# Designing a minibinder against a PemK family protein

A lone tyrosine is the only aromatic residue in the target patch considered here, which otherwise mixes charged and aliphatic side chains across helices, strands and loops. The target is a PemK family protein from Actinomycetes, possibly one domain of it, and the binder is an 86-residue helical miniprotein.

Target sequence: MYTNGEDPRPTKGAVREIHPAAAAASLEYSPDLDGLADPGEVVWAWVPYEEDPDRGKDRPLLVVGRRRRALLALMLTSKAPDRDEVDEFLPLGAGRWDRDNRESYLRLDRVFELDEDDIRREGSVLEPERFSLVVDALRGLGWR

Starting binder: MLEEILKSFKELLEKMKKASGSDELQNFYQQQLEMFEQFEEAMKEVKEEKDEEEREDEDEYYYRMVRNYMKHVENYFQRIREEQQQ

All structures and outcomes below are predictions from a structural model, and none was verified by measurement. The starting binder had no reliable docked position. Each variant was made from, and compared with, the best design so far.

## 1. Position 61

Phenylalanine in place of the binder's Tyr61 was predicted to be deleterious. The edit removed a hydroxyl from helix 3, but neither design docked convincingly, so no contact explained the difference. The starting design was kept.

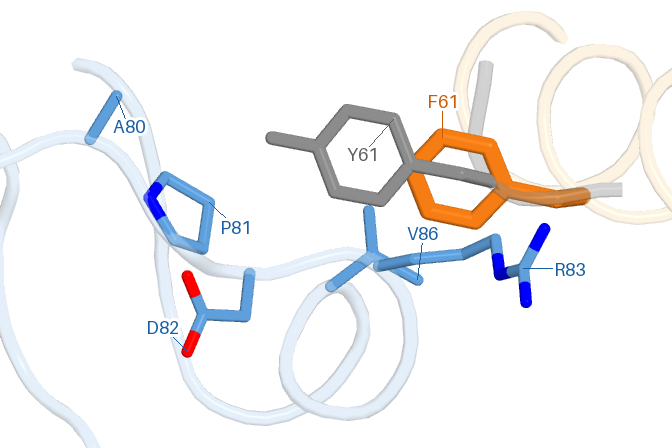
Phenylalanine in place of Tyr61 near target Pro81, Arg83 and Val86, with the old side chain gray, the new one orange and target residues blue. Throughout, dashed lines are the polar contacts of just the one model drawn; some don't hold up in repeat predictions, and the text doesn't count them.

## 2. Positions 28 and 72

With glutamine in place of Phe28 and glutamate in place of His72, predicted affinity decreased. Helices 2 and 3 each lost a ring, but there was still no dependable pose in which to judge either edit. Both were dropped.

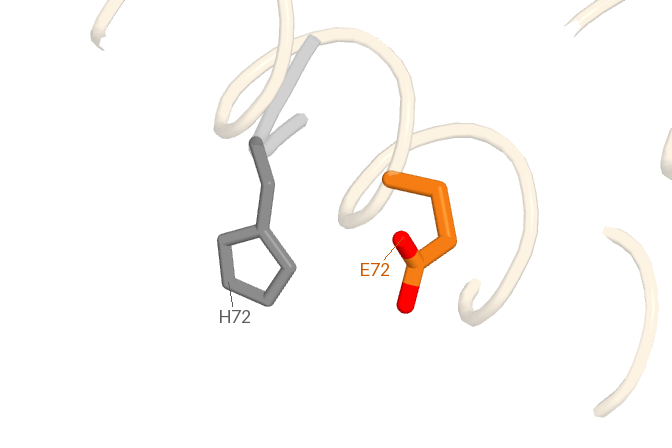
Glutamate in place of His72, with the old binder laid onto the new pose and no target residue near enough to draw.

## 3. Position 64

Glutamine in place of Arg64 was computed to be unfavorable. It took a positive charge off helix 3, though with the binding mode still unresolved, the reason remained open. Arginine stayed.

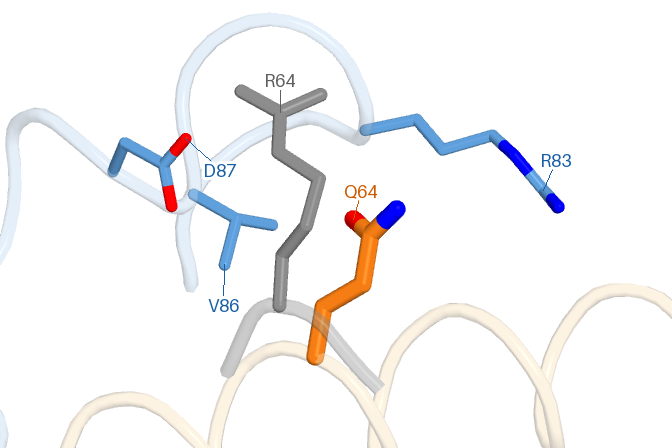
Glutamine in place of Arg64, beside target Arg83, Val86 and Asp87.

## 4. Position 31

Isoleucine in place of Gln31 produced a large increase in predicted affinity. The binder now had a well-defined pose, with Ile31 on helix 2 lying against the target's Glu129 and Arg130. Both have aliphatic stems beneath their charged tips, and a branched hydrocarbon probably covered these better than an amide could. This became the best design so far.

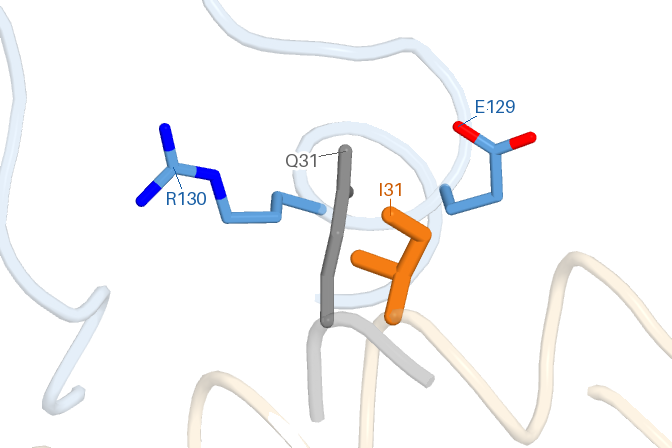
Isoleucine in place of Gln31 beside target Glu129 and Arg130, with the old binder laid onto the new pose.

## 5. Positions 32 and 73

Lysine in place of Gln32, together with phenylalanine in place of Val73, was predicted to be strongly deleterious. Gln32 had hydrogen-bonded to the backbone of target Glu129, and both original residues had touched target Leu133. The variant no longer docked reliably. Losing the amide or crowding the leucine with a ring could each have been responsible, and neither edit was kept.

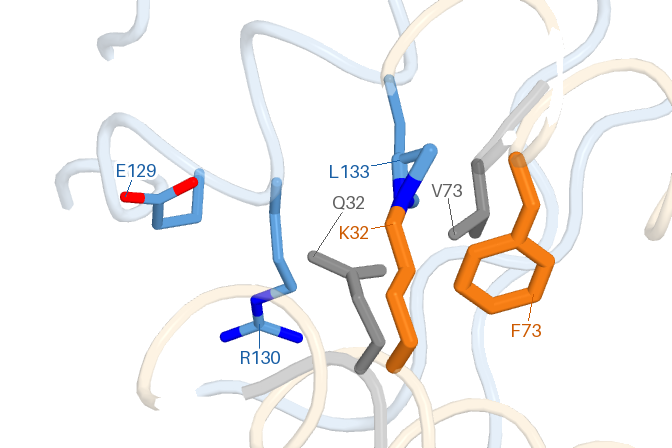
Lysine in place of Gln32 and phenylalanine in place of Val73, near target Glu129, Arg130 and Leu133.

## 6. Positions 68 and 69

Putting glutamate in place of both Asn68 and Tyr69 sharply decreased predicted affinity. On helix 3, Asn68 had hydrogen-bonded to target Asp87 while Tyr69 covered target Leu133. The pose became uncertain, plausibly because one new carboxylate faced another acid and the second faced a hydrocarbon. The pair was discarded.

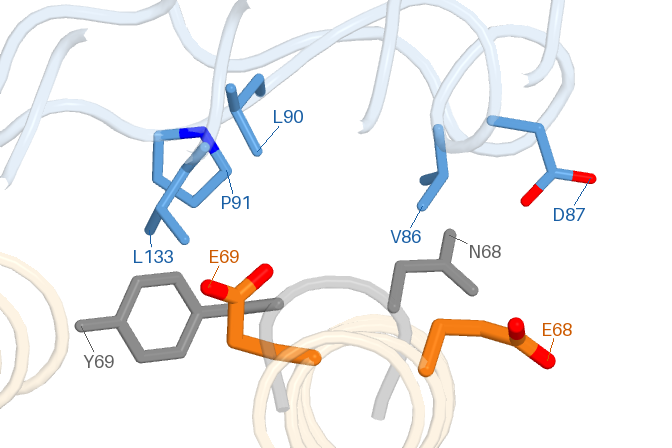
Glutamate in place of Asn68 and Tyr69, laid onto the earlier pose near target Asp87, Pro91 and Leu133.

## 7. Positions 28 and 61

Tyrosine in place of Phe28, with asparagine in place of Tyr61, was computed to be favorable. Residue 28 stayed against target Glu129 but exchanged Leu133 for Ser132, a reasonable neighbor for a more polar ring. Asn61 still touched target Arg83 and Val86, while giving up the tyrosine's packing and backbone hydrogen bond at Pro81.

The binder's Phe39 also lost target Glu103, and its His72 and Val73 drew away from Leu133. With so much lost, the contacts did not readily explain the gain, and neither edit could be credited alone. Both were carried forward.

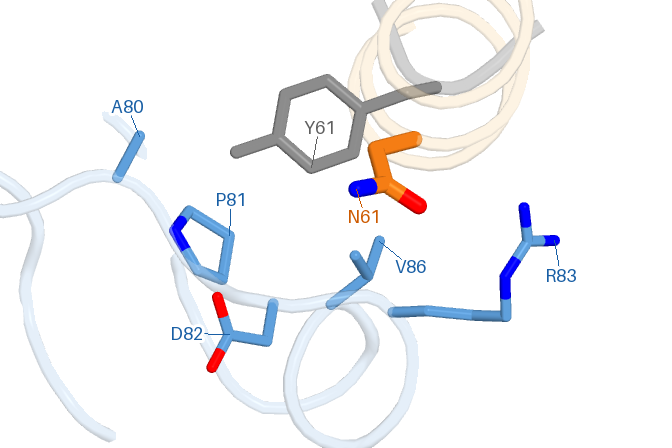
Asparagine in place of Tyr61, beside target Pro81, Arg83 and Val86.

## 8. Positions 27 and 61

Predicted affinity fell steeply with glutamine in place of Asn27 and tyrosine in place of Asn61. Yet Gln27 added a hydrogen bond to target Glu129, and Tyr61 recovered its contacts with target Pro81. The binder's Asp57 and Met65 also gained contacts, with target Arg83 and Val86 respectively. These additions did not account for the outcome, and both asparagines stayed.

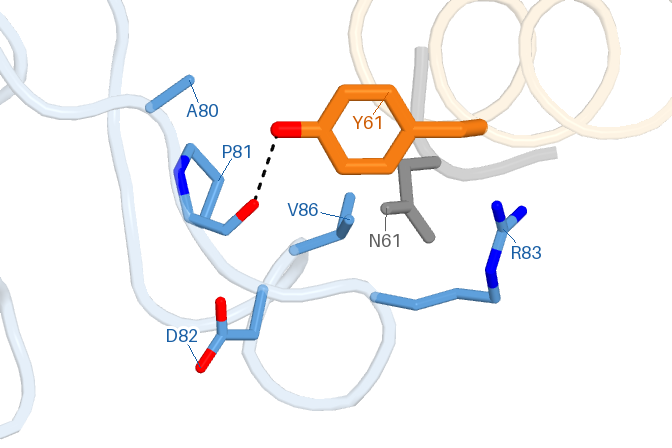
Tyrosine in place of Asn61, beside target Pro81, Arg83 and Val86.

## 9. Position 28

Leucine in place of Tyr28 was computed to be highly unfavorable. It still met target Glu129 but no longer reached Ser132, although the binder's Val73 regained target Leu133. Phenylalanine and tyrosine had each spanned two residues of this target helix, suggesting that a ring's reach mattered. Tyrosine was retained.

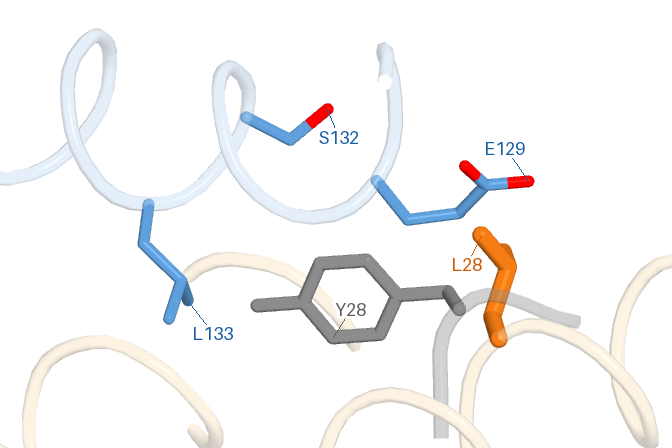
Leucine in place of Tyr28, near target Glu129, Ser132 and Leu133.

## 10. Position 60

Glycine in place of Glu60 caused a large decrease in predicted affinity. Neither residue made a persistent target contact here, so the interface offered no direct explanation. Glycine may have loosened helix 3, or the acid may have contributed a longer-range attraction to target Arg83. The edit was dropped.

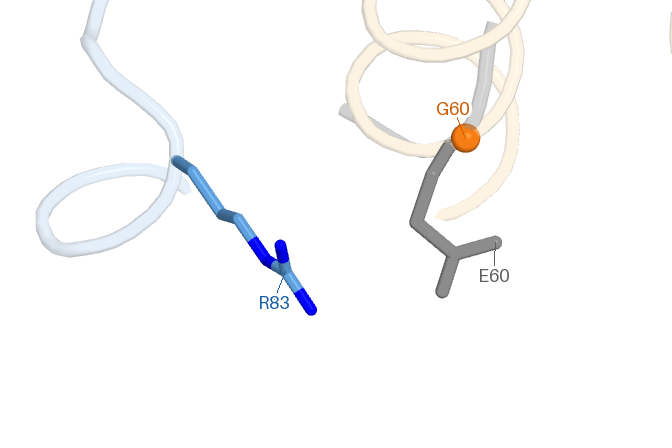
Glycine in place of Glu60, near target Arg83.

## 11. Positions 60 and 73

Glutamine in place of Glu60, combined with alanine in place of Val73, was predicted to be severely deleterious. The binder lost its defined pose, although Glu60 had had no lasting partner and Val73 had only grazed target Leu133. Such sparse contacts explained little, and the two edits could not be separated here. Neither was adopted.

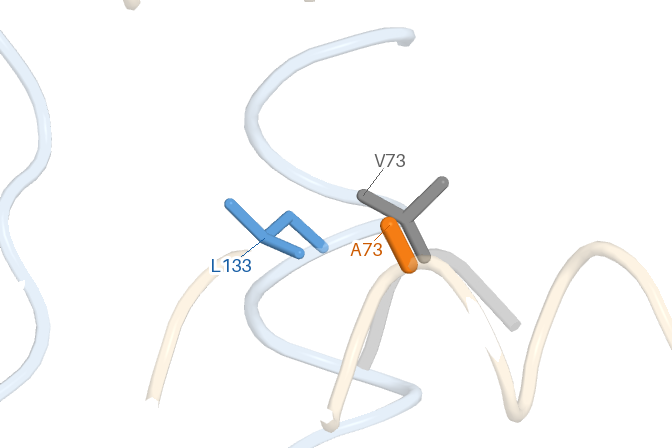
Alanine in place of Val73, near target Leu133.

## 12. Positions 61 and 72

With aspartate in place of Asn61 and isoleucine in place of His72, predicted affinity decreased greatly. Asp61 added a salt bridge to target Arg83, and Ile72 extended the histidine's contact with target Ala137 to Leu133 and Asp136. The binder's Ile31, Phe39 and Met65 gained contacts too, but its Arg64 lost a hydrogen bond to the Arg83 backbone. That loss, or covering Asp136 with hydrocarbon, may have outweighed the gains. The variant was set aside.

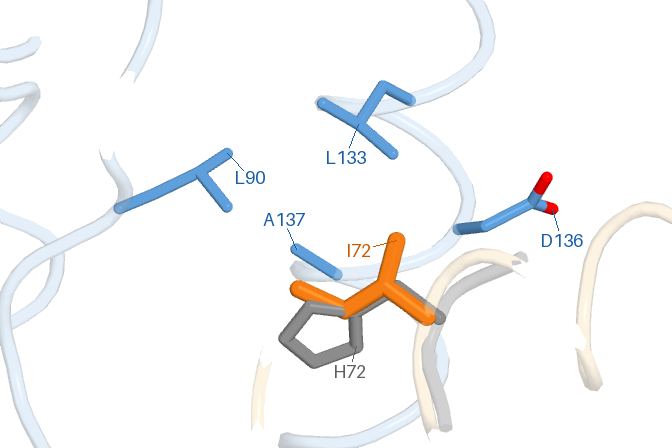
Isoleucine in place of His72, near target Leu133, Asp136 and Ala137.

## 13. Position 35

Glutamine in place of Met35 was predicted to be beneficial. Methionine had packed against target Leu92 and Arg130. Glutamine kept Leu92, reached Gly93 and hydrogen-bonded to Arg130, so its amide probably suited this boundary between a strand and a charged side chain. Along helix 2, Ile31 regained target Arg130 and Phe39 regained target Glu103. This became the best design so far.

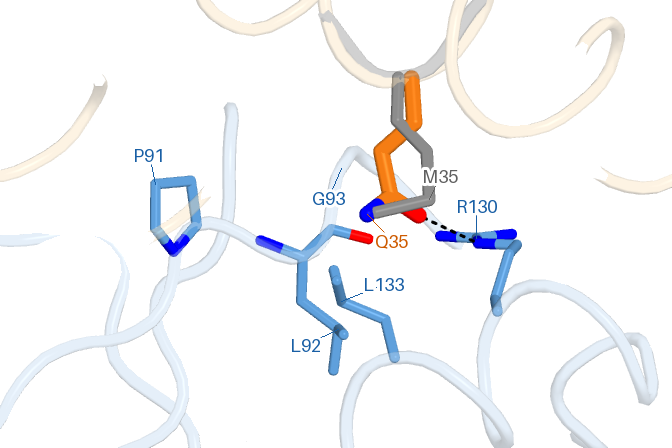
Glutamine in place of Met35, beside target Leu92, Gly93 and Arg130.

## 14. Positions 75 and 76

Glutamate in place of Asn75 and asparagine in place of Tyr76 were together computed to be very unfavorable. Asn75 had rested on target Asp136 and Tyr76 on target Ser132, and the variant had no trustworthy pose. Repulsion between acids, loss of the ring's broad surface, or both could explain this. The original residues stayed.

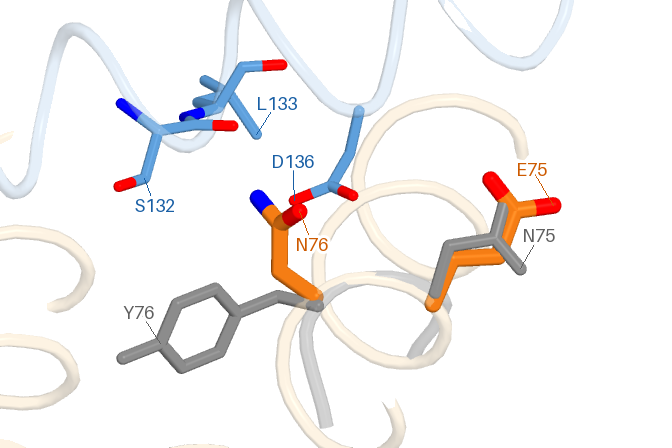
Glutamate in place of Asn75 and asparagine in place of Tyr76, laid onto the earlier pose near target Ser132, Leu133 and Asp136.

## 15. Position 27

Glutamine in place of Asn27, on its own, greatly decreased predicted affinity. Asn27 had by now formed a hydrogen bond to target Glu129, whereas glutamine merely lay against it. The binder's Met65 gained target Val86, but Asn61 lost it, and Phe39 lost target Glu103. Glutamine had made the hydrogen bond in variant 8 and still fared poorly, so its extra length may have been the underlying problem. Asparagine was kept.

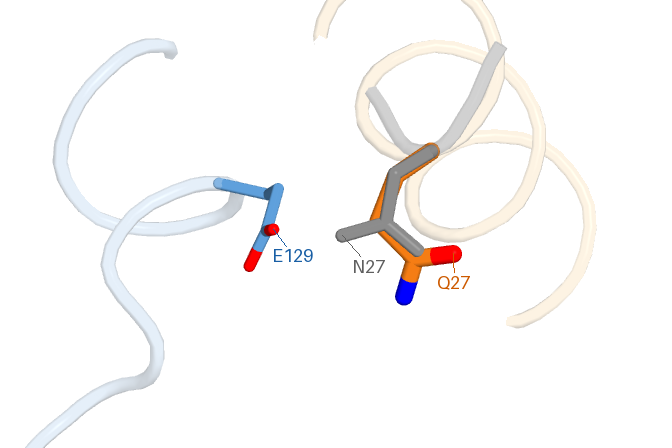
Glutamine in place of Asn27, beside target Glu129.

## 16. Positions 27 and 43

Glutamine in place of both Asn27 and Met43 was predicted to be strongly deleterious. Gln27 only brushed target Glu129, and residue 43 had no stable target contact in either form. On helix 2, Tyr28, Ile31 and Gln35 lost target Ser132, Arg130 and Gly93 respectively, while the binder's His72 gained target Leu133 and a hydrogen bond to Asp136. The edit at 27 had been costly alone, leaving the effect at 43 unknown. Both were dropped.

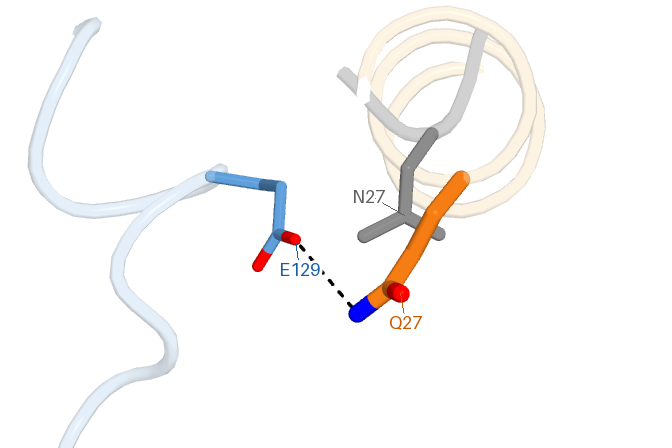
Glutamine in place of Asn27, near target Glu129.

## 17. Position 79

Glutamate in place of Arg79 brought a steep decrease in predicted affinity. Arg79, late in helix 3, had formed a salt bridge with target Asp136 while lying against the like-charged Arg139. Reversing the charge left no reliable pose, suggesting that pairing with the aspartate mattered more than relieving repulsion from the arginine. Arg79 stayed.

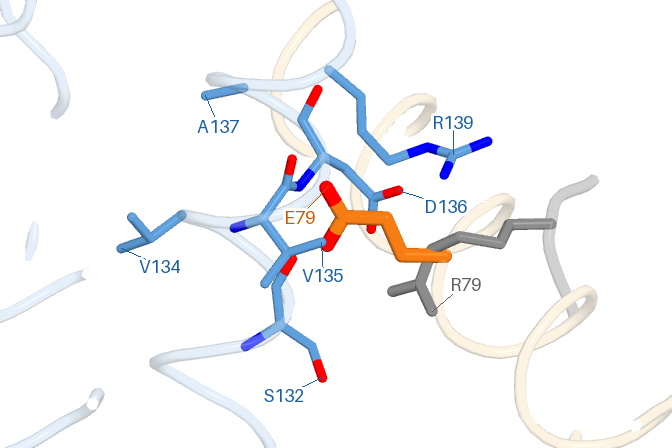
Glutamate in place of Arg79, laid onto the earlier pose near target Asp136 and Arg139.

## 18. Position 73

Alanine in place of Val73, alone, was computed to be highly unfavorable. The defined pose disappeared, so this edit could have sufficed to explain variant 11. Valine's marginal contact with target Leu133 hardly accounted for so large an effect. Since variants with a smaller or a larger residue here all fared badly, valine may have helped the binder's own helices fit together. It was retained.

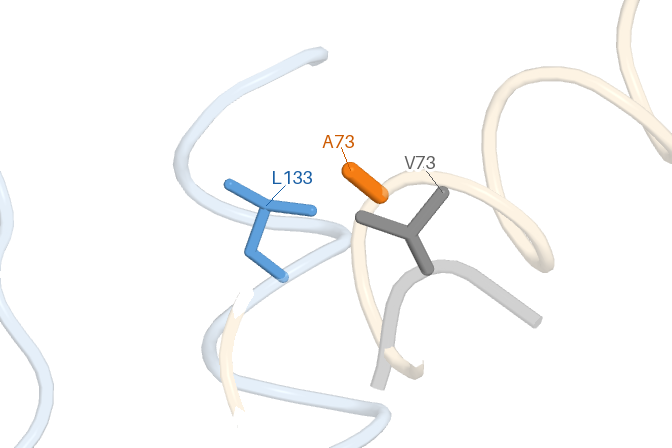
Alanine in place of Val73, near target Leu133.

## The final design

The best design overall was variant 13, with tyrosine in place of Phe28, isoleucine in place of Gln31, glutamine in place of Met35 and asparagine in place of Tyr61. Its predicted affinity was far above that of the start, and its interface was modelled with confidence.

Final binder: MLEEILKSFKELLEKMKKASGSDELQNYYQIQLEQFEQFEEAMKEVKEEKDEEEREDEDENYYRMVRNYMKHVENYFQRIREEQQQ

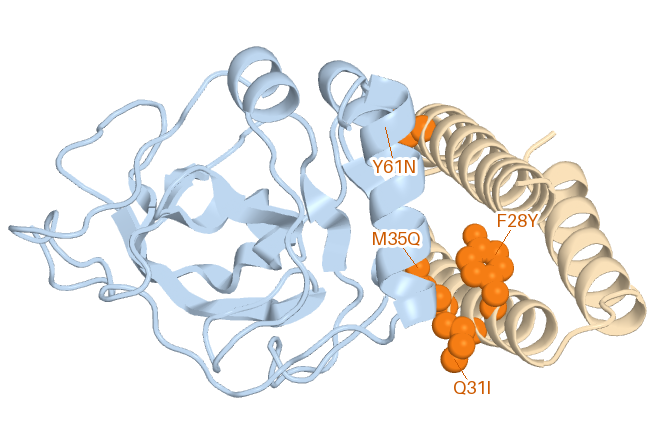
The final complex, with the target pale blue, the binder pale orange and side chains that differ from the start as orange spheres.

## What this target wants from a binder

On binder helix 2, the predictions favored a hydrophobic residue at 31, against target Glu129 and Arg130, and an aromatic ring at 28. Amides surrounded them: a short asparagine at 27 for the target's Glu129, glutamine at 32 for its backbone, and glutamine at 35 for its Arg130. The binder's Phe39, Met65 and Tyr69 covered target Pro91, with the first two also meeting the target's lone aromatic, Tyr105, though none of the three was tested alone.

On helix 3, the favored design complemented the target's charges. Asp57 and Glu60 paired with target Arg83, Arg64 and Asn68 with target Asp87, and Arg79 with target Asp136. The binder's Tyr76 lay on target Ser132, and valine was preferred at 73 despite its minimal contact.

The predictions argued against lengthening residue 27, shrinking 28 or 73, putting glycine at 60, and placing acids opposite the target's aspartates, most clearly at 79. Extra contacts alone were a poor guide, since several variants gained them while predicted affinity fell.